# Building a minibinder against a DinB family protein

A proline juts from a loop in the target, a DinB family protein from a Gemmatimonadota bacterium. Beside it runs a helix carrying both small hydrophobic and charged side chains. A 94-residue minibinder lays its β-sheet across the two.

Target sequence: MLPTLLHHLIWADLRTASALDSIAEPPAELLRTWGHLLAAEATWLARLAGREPEVPIWPTLDREACRALMVRNHDELRRWAAAPSADLDATVAYANSRGTRFENRVSDILHHVAMHGMYHRGQVAQEVRRLGGEPVSTDLIFYLREQ

Starting binder: MSFLELIKKAFEAAKKGDDESFKKAIEELKKNENFEVVGAATFKYKKGRNFLIVFKYKNESEEALKEAEKAVELFKKMGGNAYILSSVLSFVKR

Co-folded model of the target and the binder:
Amino acid sequence: MLPTLLHHLIWADLRTASALDSIAEPPAELLRTWGHLLAAEATWLARLAGREPEVPIWPTLDREACRALMVRNHDELRRWAAAPSADLDATVAYANSRGTRFENRVSDILHHVAMHGMYHRGQVAQEVRRLGGEPVSTDLIFYLREQ
Amino acid sequence: MSFLELIKKAFEAAKKGDDESFKKAIEELKKNENFEVVGAATFKYKKGRNFLIVFKYKNESEEALKEAEKAVELFKKMGGNAYILSSVLSFVKR
């Protein structure tokens, strides 16, 4: 189940990026929402790897920078989608921005990451439609039908 | 100019906040025969500036892989974060 959700995430992000490409000059707030979605992915991936987060949670990135971050995120997510059960069942410790410490199972974090993007992809799609672009559906069932 | 020299130039330019030199280094990196620039950015992080450069391999020759390892090592020695991931290289300065 988890590998399917991670591959869906990758597919959905790529379709959302394509929808953004249909807007010649996206407003700064649209790129901020898209950049946040990608920065949240990167933040959790850094925590899973024992690395310090490297991008702010609400970055100011242009379209090219968002693409670079997305491609890097997806490369790491593909590795997790192929990870053995023992790695997914392990726990990881991290601290939030306030210094509060948490421990979570790797698989639980990855489920969170797979689902967190749904809200913001909806926001991006709505704004693309409002701006006269070509919004896309990223529903899980459409991904599954293509497999 | 070599891949390693251009990575070093990009790091130094970003550290100084020299956006024009950073952009020029990225444009030269786009000409590299072994690595494709996926994208590059400088951005504010906390009270400072960070940058991100992501590459894909154009060729996974033994020479390209060795060059990637050297670049990652150089970048780490300069105080940055660098990774060889499955199919991409990532360079981040904090």

Every structure and outcome here is computed, with no experiment behind it. Each variant makes substitutions in the binder and is compared with the parent sequence, the best design so far.

## The sheet edge and the target's loop

Does F43I+K44E undermine what the parent sequence already does well? Binder Phe43 rests on the target's Val55, Pro56 and Leu61, while Lys44 grazes Pro56.

Prediction: Yes, badly, and no reliable pose emerges. Isoleucine may cover this hydrophobic patch less well than a ring, though the charge reversal could also matter.

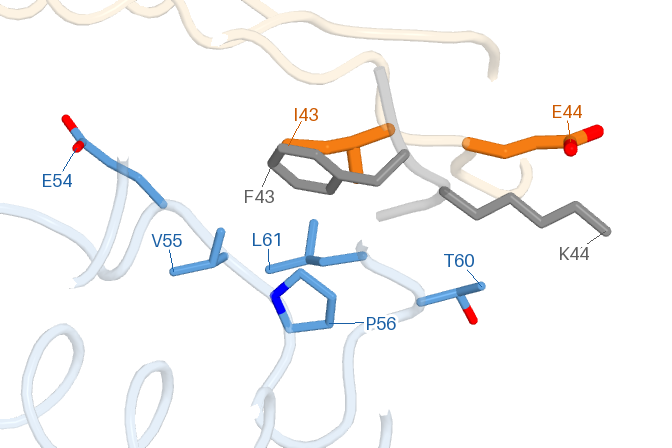
F43I+K44E laid onto the parent pose near target Val55, Pro56 and Leu61, with old side chains gray, new ones orange and target residues blue. The close-ups each come from a single predicted structure, whose polar contacts are dashed; a bond that most other predictions lack is treated as absent in the text.

How does G39P+K44E+Y45W+S86P fare? Binder Gly39 skims target Glu64 and Ala68, and Lys44 skims Pro56. Tyr45 lies along target residues 54–56 and hydrogen-bonds to Pro53's backbone, while Ser86's backbone bonds to target Asp75.

Prediction: It fares far worse, with no dependable placement. Pro39 is a plausible culprit, since proline lacks the backbone NH that strands use for pairing.

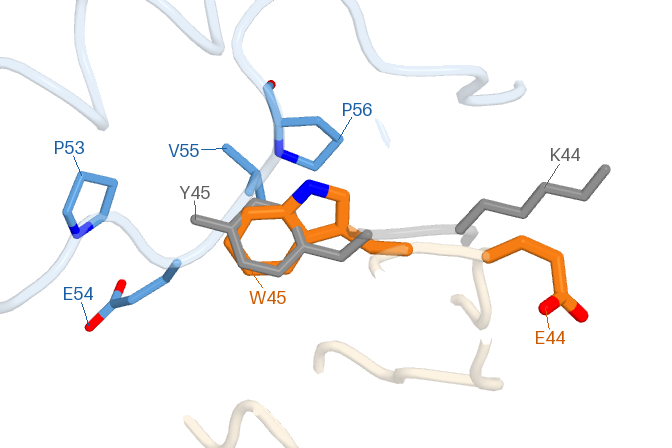
Y45W and K44E beside target residues Pro53 to Pro56.

How would binding shift with Y45N+V54I+N81Y+Y83E? Binder Tyr45 covers the target's loop, and Val54 meets target Ala68 and Arg72. Asn81 and Tyr83 both hydrogen-bond to target Glu54.

Prediction: It would likely weaken sharply. No pose is convincing, perhaps because two contacting rings disappear and an acid arrives near target Glu54.

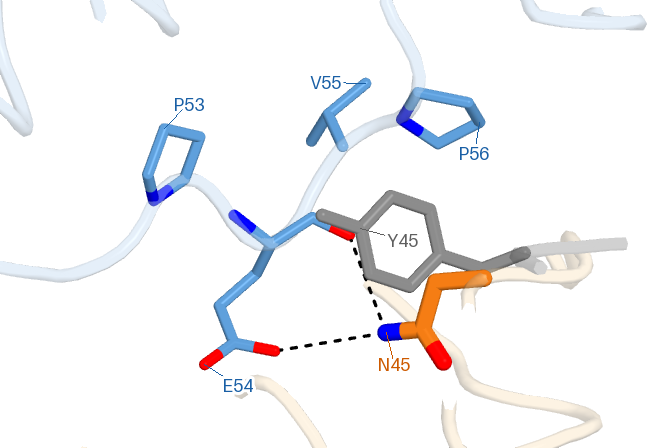
Y45N beside target residues Pro53 to Pro56.

## Across the helix and loop

Is K56R+S86P a weaker or stronger partner? Binder Lys56 just reaches target Val71, and Ser86 touches target Arg79 besides bonding to Asp75.

Prediction: Stronger, it appears, so both substitutions carry forward. Arg56 now rests against target Val71, and Pro86 against Asp75 and Arg79. The added packing may outweigh the lost backbone hydrogen bond.

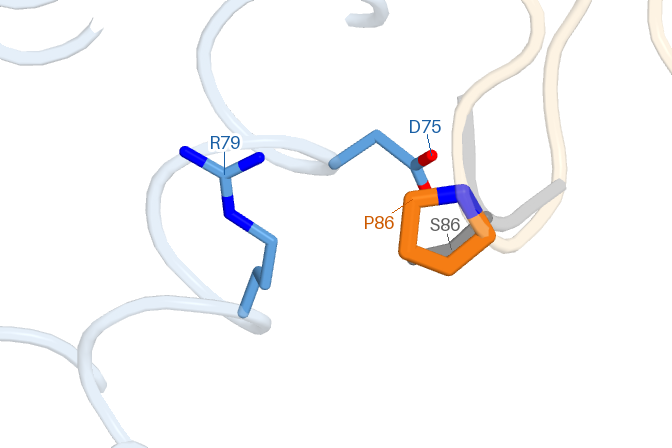
S86P beside target Asp75 and Arg79.

If the parent sequence acquires F43I+V54A+F75V, which way does binding move? Binder Phe43 covers the hydrophobic patch, Val54 meets target Ala68 and Arg72, and binder Phe75 has no lasting target contact.

Prediction: Steeply downward, most likely, without a trustworthy pose. Suspicion again falls on Ile43, although shrinking Phe75 could disturb the binder's own fold.

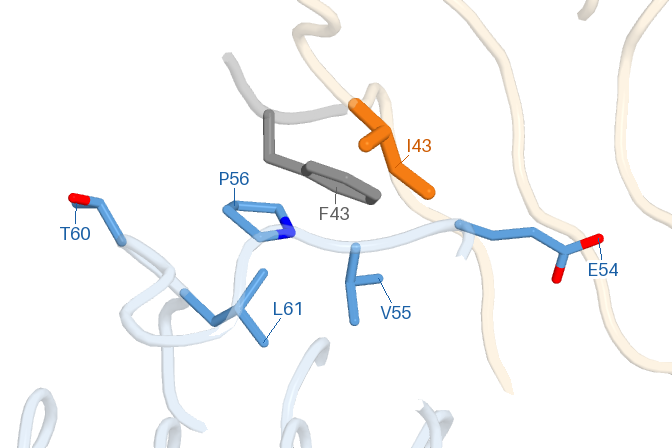
F43I laid onto the parent pose near target Val55, Pro56 and Leu61.

What does Y45W+L85S mean for target engagement? Binder Tyr45 holds the target's loop, while Leu85 leans on target Arg72, Asp75 and Glu76.

Prediction: Probably stronger engagement, and this becomes the parent sequence. Trp45 gives up the hydrogen bond but still covers target Glu54, Val55 and Pro56. Ser85 bonds to target Asp75 and touches Arg79. Binder Tyr83 also leaves target Arg51 and Glu54 to pack on Arg72 and bond to Asp75. Polar groups may suit this charged stretch better than leucine.

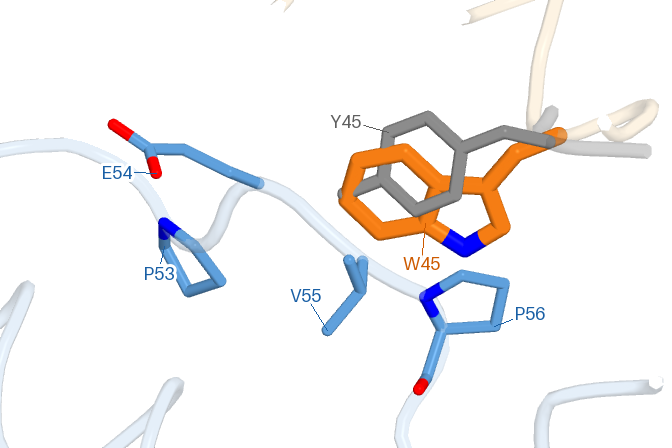
Y45W against target residues Pro53 to Pro56.

## The first strand and its neighbors

Does G39A+A41G+N81S undermine the parent sequence? All three make only glancing contacts: binder Gly39 with target Glu64 and Ala68, Ala41 with Leu61 and Ala65, and Asn81 with Glu54.

Prediction: No, it builds on it, and all three stay. Ala39 settles on target Arg67 and Ala68, and Ser81 on Glu54. Binder Thr42 gains hydrogen bonds to target Asp62, including one between backbones, though Arg56 and Ser90 lose packing. Removing the methyl at 41 may let the strand approach more closely.

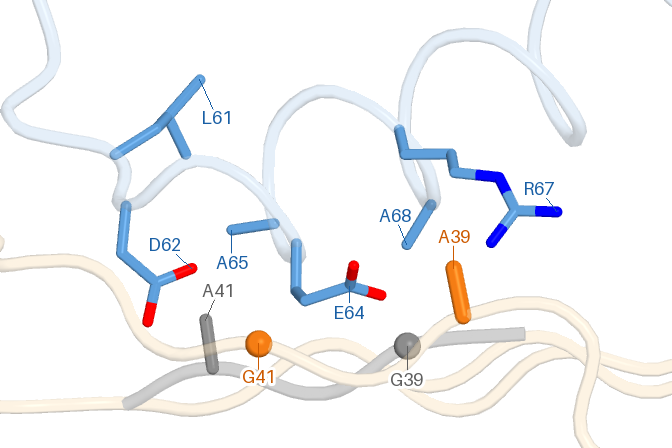
G39A and A41G facing target Leu61, Asp62, Glu64, Ala65, Arg67 and Ala68.

How does F43Q+R94F compare? Binder Phe43 still sits on target Val55, Pro56 and Leu61, and Arg94 hydrogen-bonds to the backbone of target Pro53.

Prediction: It fares much worse, and its placement is unresolved. Glutamine brings a polar group to a greasy patch, and phenylalanine cannot replace arginine's hydrogen bond. Either could be responsible.

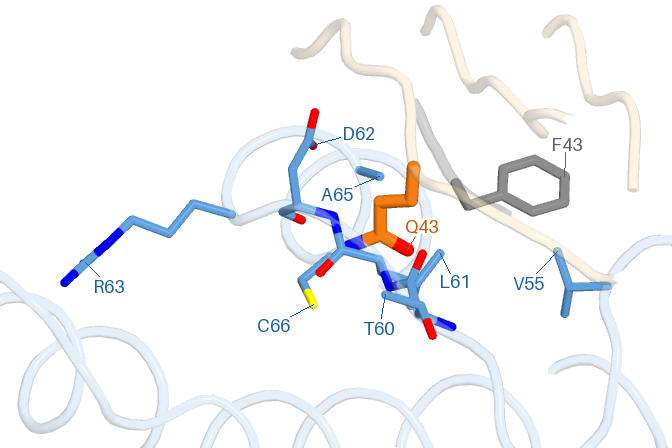
F43Q laid onto the parent pose near target Val55, Thr60 and Leu61.

How would binding respond to V38M+W45H+S81R? Binder Val38 touches target Val71 and bonds through its backbone to Arg67. Trp45 spans target residues 54–56, and Ser81 meets Glu54.

Prediction: It would likely weaken greatly. Met38 keeps target Val71 and Arg81 reaches Glu52 and Glu54, but His45 retains only Pro56, which binder Phe43 loses. Thinner coverage of the loop is a likely cost.

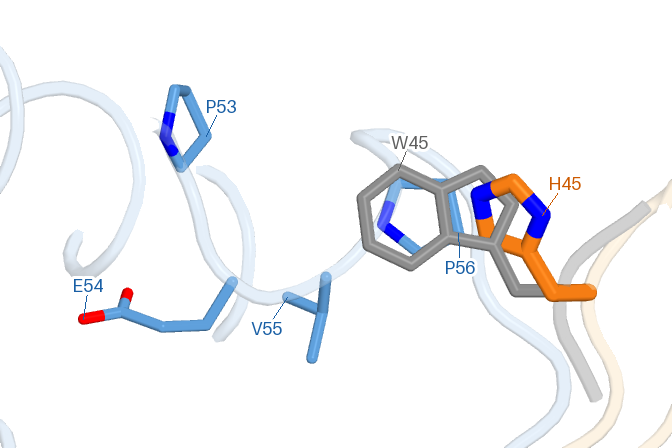
W45H beside target residues Pro53 to Pro56.

## The helix's charged end

Is A40T+Y83K a weaker or stronger partner? Binder Ala40 brushes target Glu64. Tyr83 lies across target Arg72, Asp75 and Glu76, hydrogen-bonding to Asp75.

Prediction: Far weaker, it appears, with no credible pose. Lysine might seem suited to the two acids, but it lacks tyrosine's flat surface and could repel target Arg72. Thr40 may share the blame.

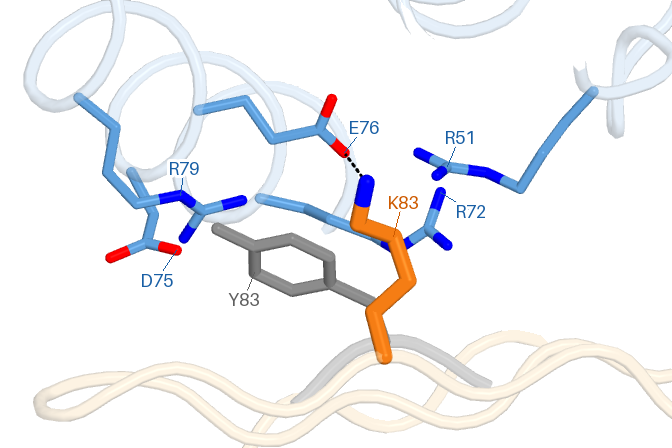
Y83K near target Arg72, Asp75, Glu76 and Arg79.

With S87D+V92I, which direction would binding move? Binder Ser87 hardly reaches target Asp75, and Val92 rests on target Glu54.

Prediction: Upward, most likely, and both are kept. Asp87 forms a salt bridge with target Arg79, which may outweigh repulsion from nearby Asp75. Ile92 stays on target Glu54, while binder Ser81 gains a hydrogen bond to it and Pro86 packs against Arg79.

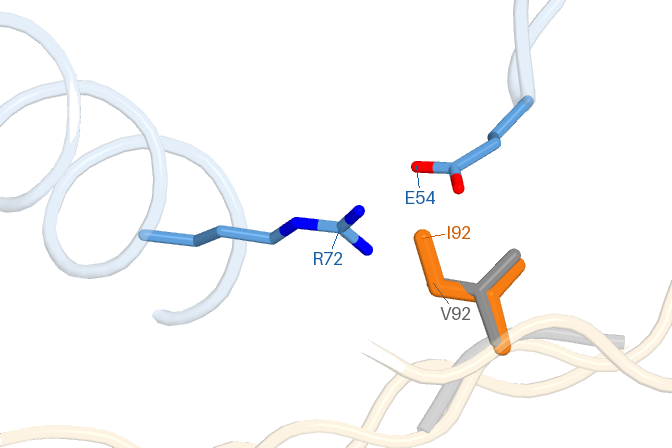
V92I near target Glu54 and Arg72.

## The helix's hydrophobic middle

What follows from V38I+V54L for target engagement? Binder Val38 contacts target Val71, and Val54 contacts both Ala68 and Val71.

Prediction: Probably much weaker engagement. Ile38 loses target Val71 and only skims Glu64 and Arg67. Leu54 keeps its partners and adds target Arg72, but the extra bulk may hold the sheet away from the helix.

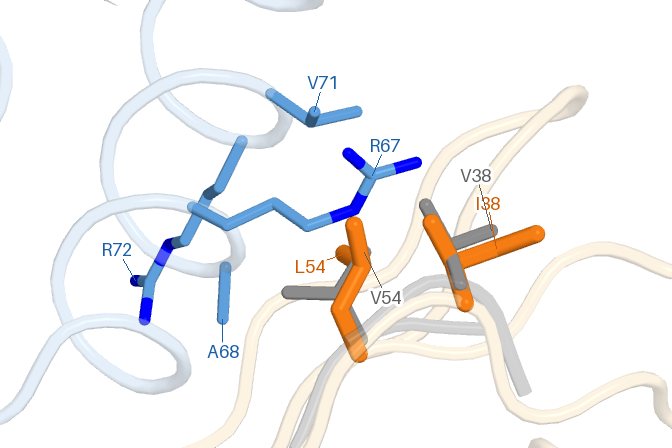
V54L and V38I facing target Arg67, Ala68, Val71 and Arg72.

Does R49K+L52I+V54A+A64V undermine the parent sequence? Binder Leu52 meets target Ala68 and Leu69, and Val54 meets Ala68 and Val71. Binder Arg49 and Ala64 make no persistent target contact.

Prediction: No, it improves on it, and all four carry forward. Ile52 adds target Ala65, Ala54 keeps both partners, and Lys49 and Val64 stay off the interface. Binder Ser90 and Ile92 now pack against target Arg72, although Ser90 loses its hydrogen bond there and Val38 loses Val71. A snugger fit is plausible, and V54A's earlier poor showing may reflect its companions.

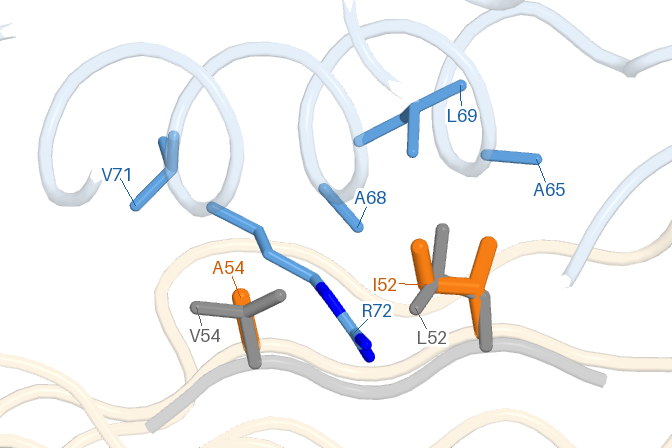
L52I and V54A facing target Ala65, Ala68, Leu69, Val71 and Arg72.

How does I52Y+S81Y fare? Binder Ile52 nestles among target Ala65, Ala68 and Leu69, and Ser81 hydrogen-bonds to target Glu54.

Prediction: It fares far worse, and no pose is well supported. Two large rings probably crowd spaces that smaller side chains already fill.

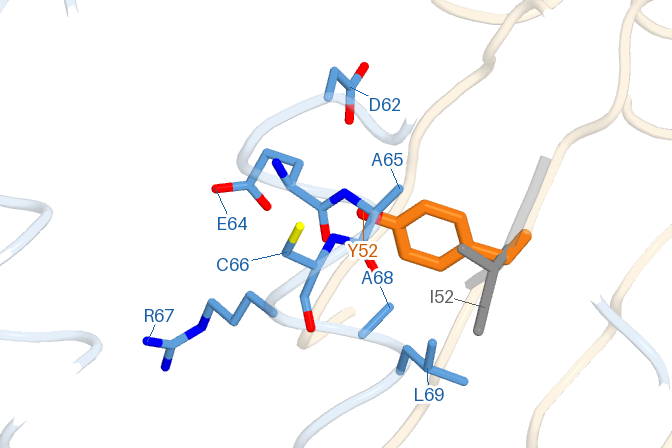
I52Y laid onto the parent pose near target Ala65, Ala68 and Leu69.

## The binder's outer loop and fourth strand

How would binding shift with R56K+P86E+D87T+I92L? Binder Arg56 grazes target Val71, Pro86 and Asp87 engage target Arg79, and Ile92 touches target Glu54 and Arg72.

Prediction: It would likely weaken markedly. Glu86 takes over both the salt bridge to target Arg79 and the awkward proximity to Asp75. Lys56, Thr87 and Leu92 make no lasting contact, and binder Phe43, Ser81 and Tyr83 each shed one. Keeping the charge pair seems insufficient when so much packing goes.

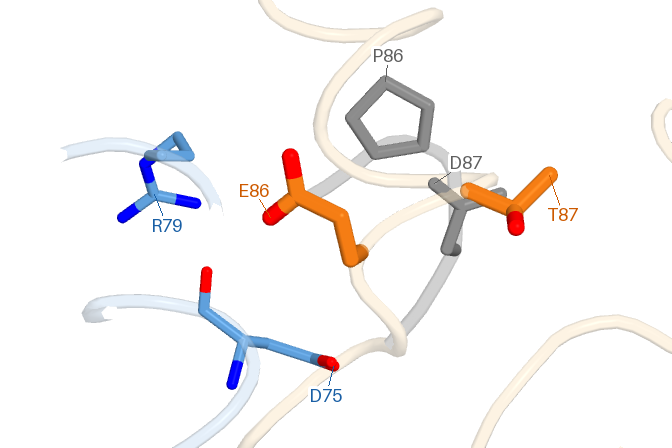
P86E and D87T near target Asp75 and Arg79, with the parent binder laid onto the new pose.

Is K44Y+S90W+F91K a weaker or stronger partner? Binder Lys44 touches target Thr60 and pairs with its backbone, Ser90 meets target Arg72, and Phe91 has no regular target contact.

Prediction: Much weaker, it appears. Tyr44 preserves the backbone bond, but Trp90 leaves target Arg72 and merely brushes Asp75. Lys91 stays out of contact. Binder Ser85 and Pro86 lose target Arg79, and Tyr83 loses Glu76, suggesting that tryptophan's bulk displaces this loop.

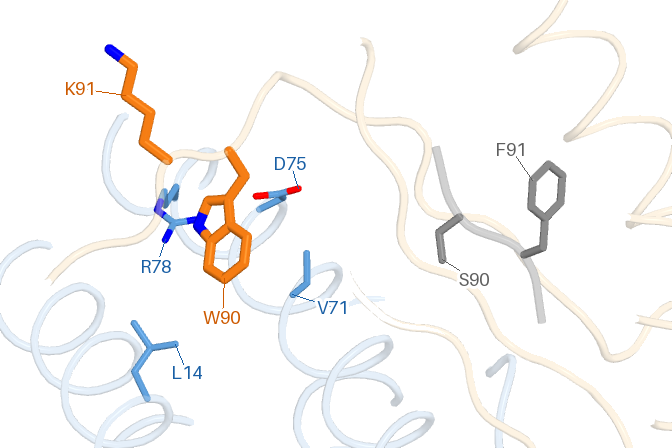
S90W and F91K near target Leu14, Val71, Asp75 and Arg78, with the parent binder laid onto the new pose.

## What this target wants

The best design is the R49K+L52I+V54A+A64V variant, which also inherits K56R, S86P, Y45W, L85S, G39A, A41G, N81S, S87D and V92I. Its modelled interface is confident, and it is predicted to be a far better partner than the starting binder.

Final binder: MSFLELIKKAFEAAKKGDDESFKKAIEELKKNENFEVVAAGTFKWKKGKNFIIAFRYKNESEEVLKEAEKAVELFKKMGGSAYISPDVLSFIKR

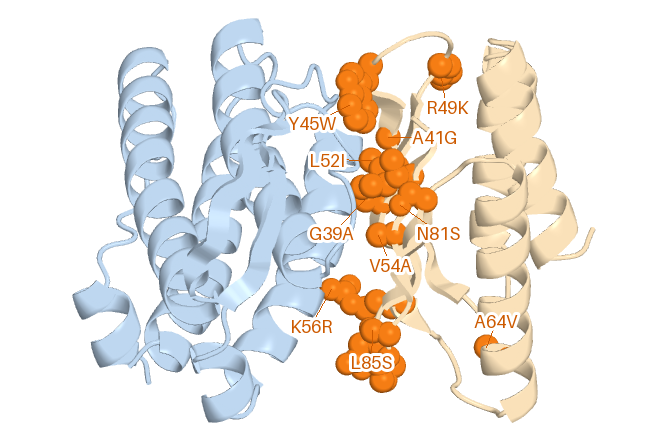
The final complex, with the target pale blue, the binder pale orange and side chains that differ from the start shown as orange spheres.

Substitutions always arrive in groups, so each positional preference is an inference. On the target's loop, the predictions favor large aromatics: binder Phe43 over Val55, Pro56 and Leu61, with Trp45 alongside. Binder Thr42 and Lys44 pair with the backbone of target Asp62 and Thr60, Arg94 bonds to Pro53's backbone, and a small Ser81 bonds to Glu54.

Against the middle of the helix, they favor compact side chains: binder Ala39, Gly41, Ile52 and Ala54, with Ser90 and Ile92 at target Arg72. At the charged end, they favor binder Tyr83 and Ser85 bonding to target Asp75, and Pro86 and Asp87 meeting Arg79.

The computed outcomes argue against losing the ring at binder position 43 or 83, shrinking the side chain at 45, putting proline in the first strand, or adding bulk at 52, 54, 81 or 90.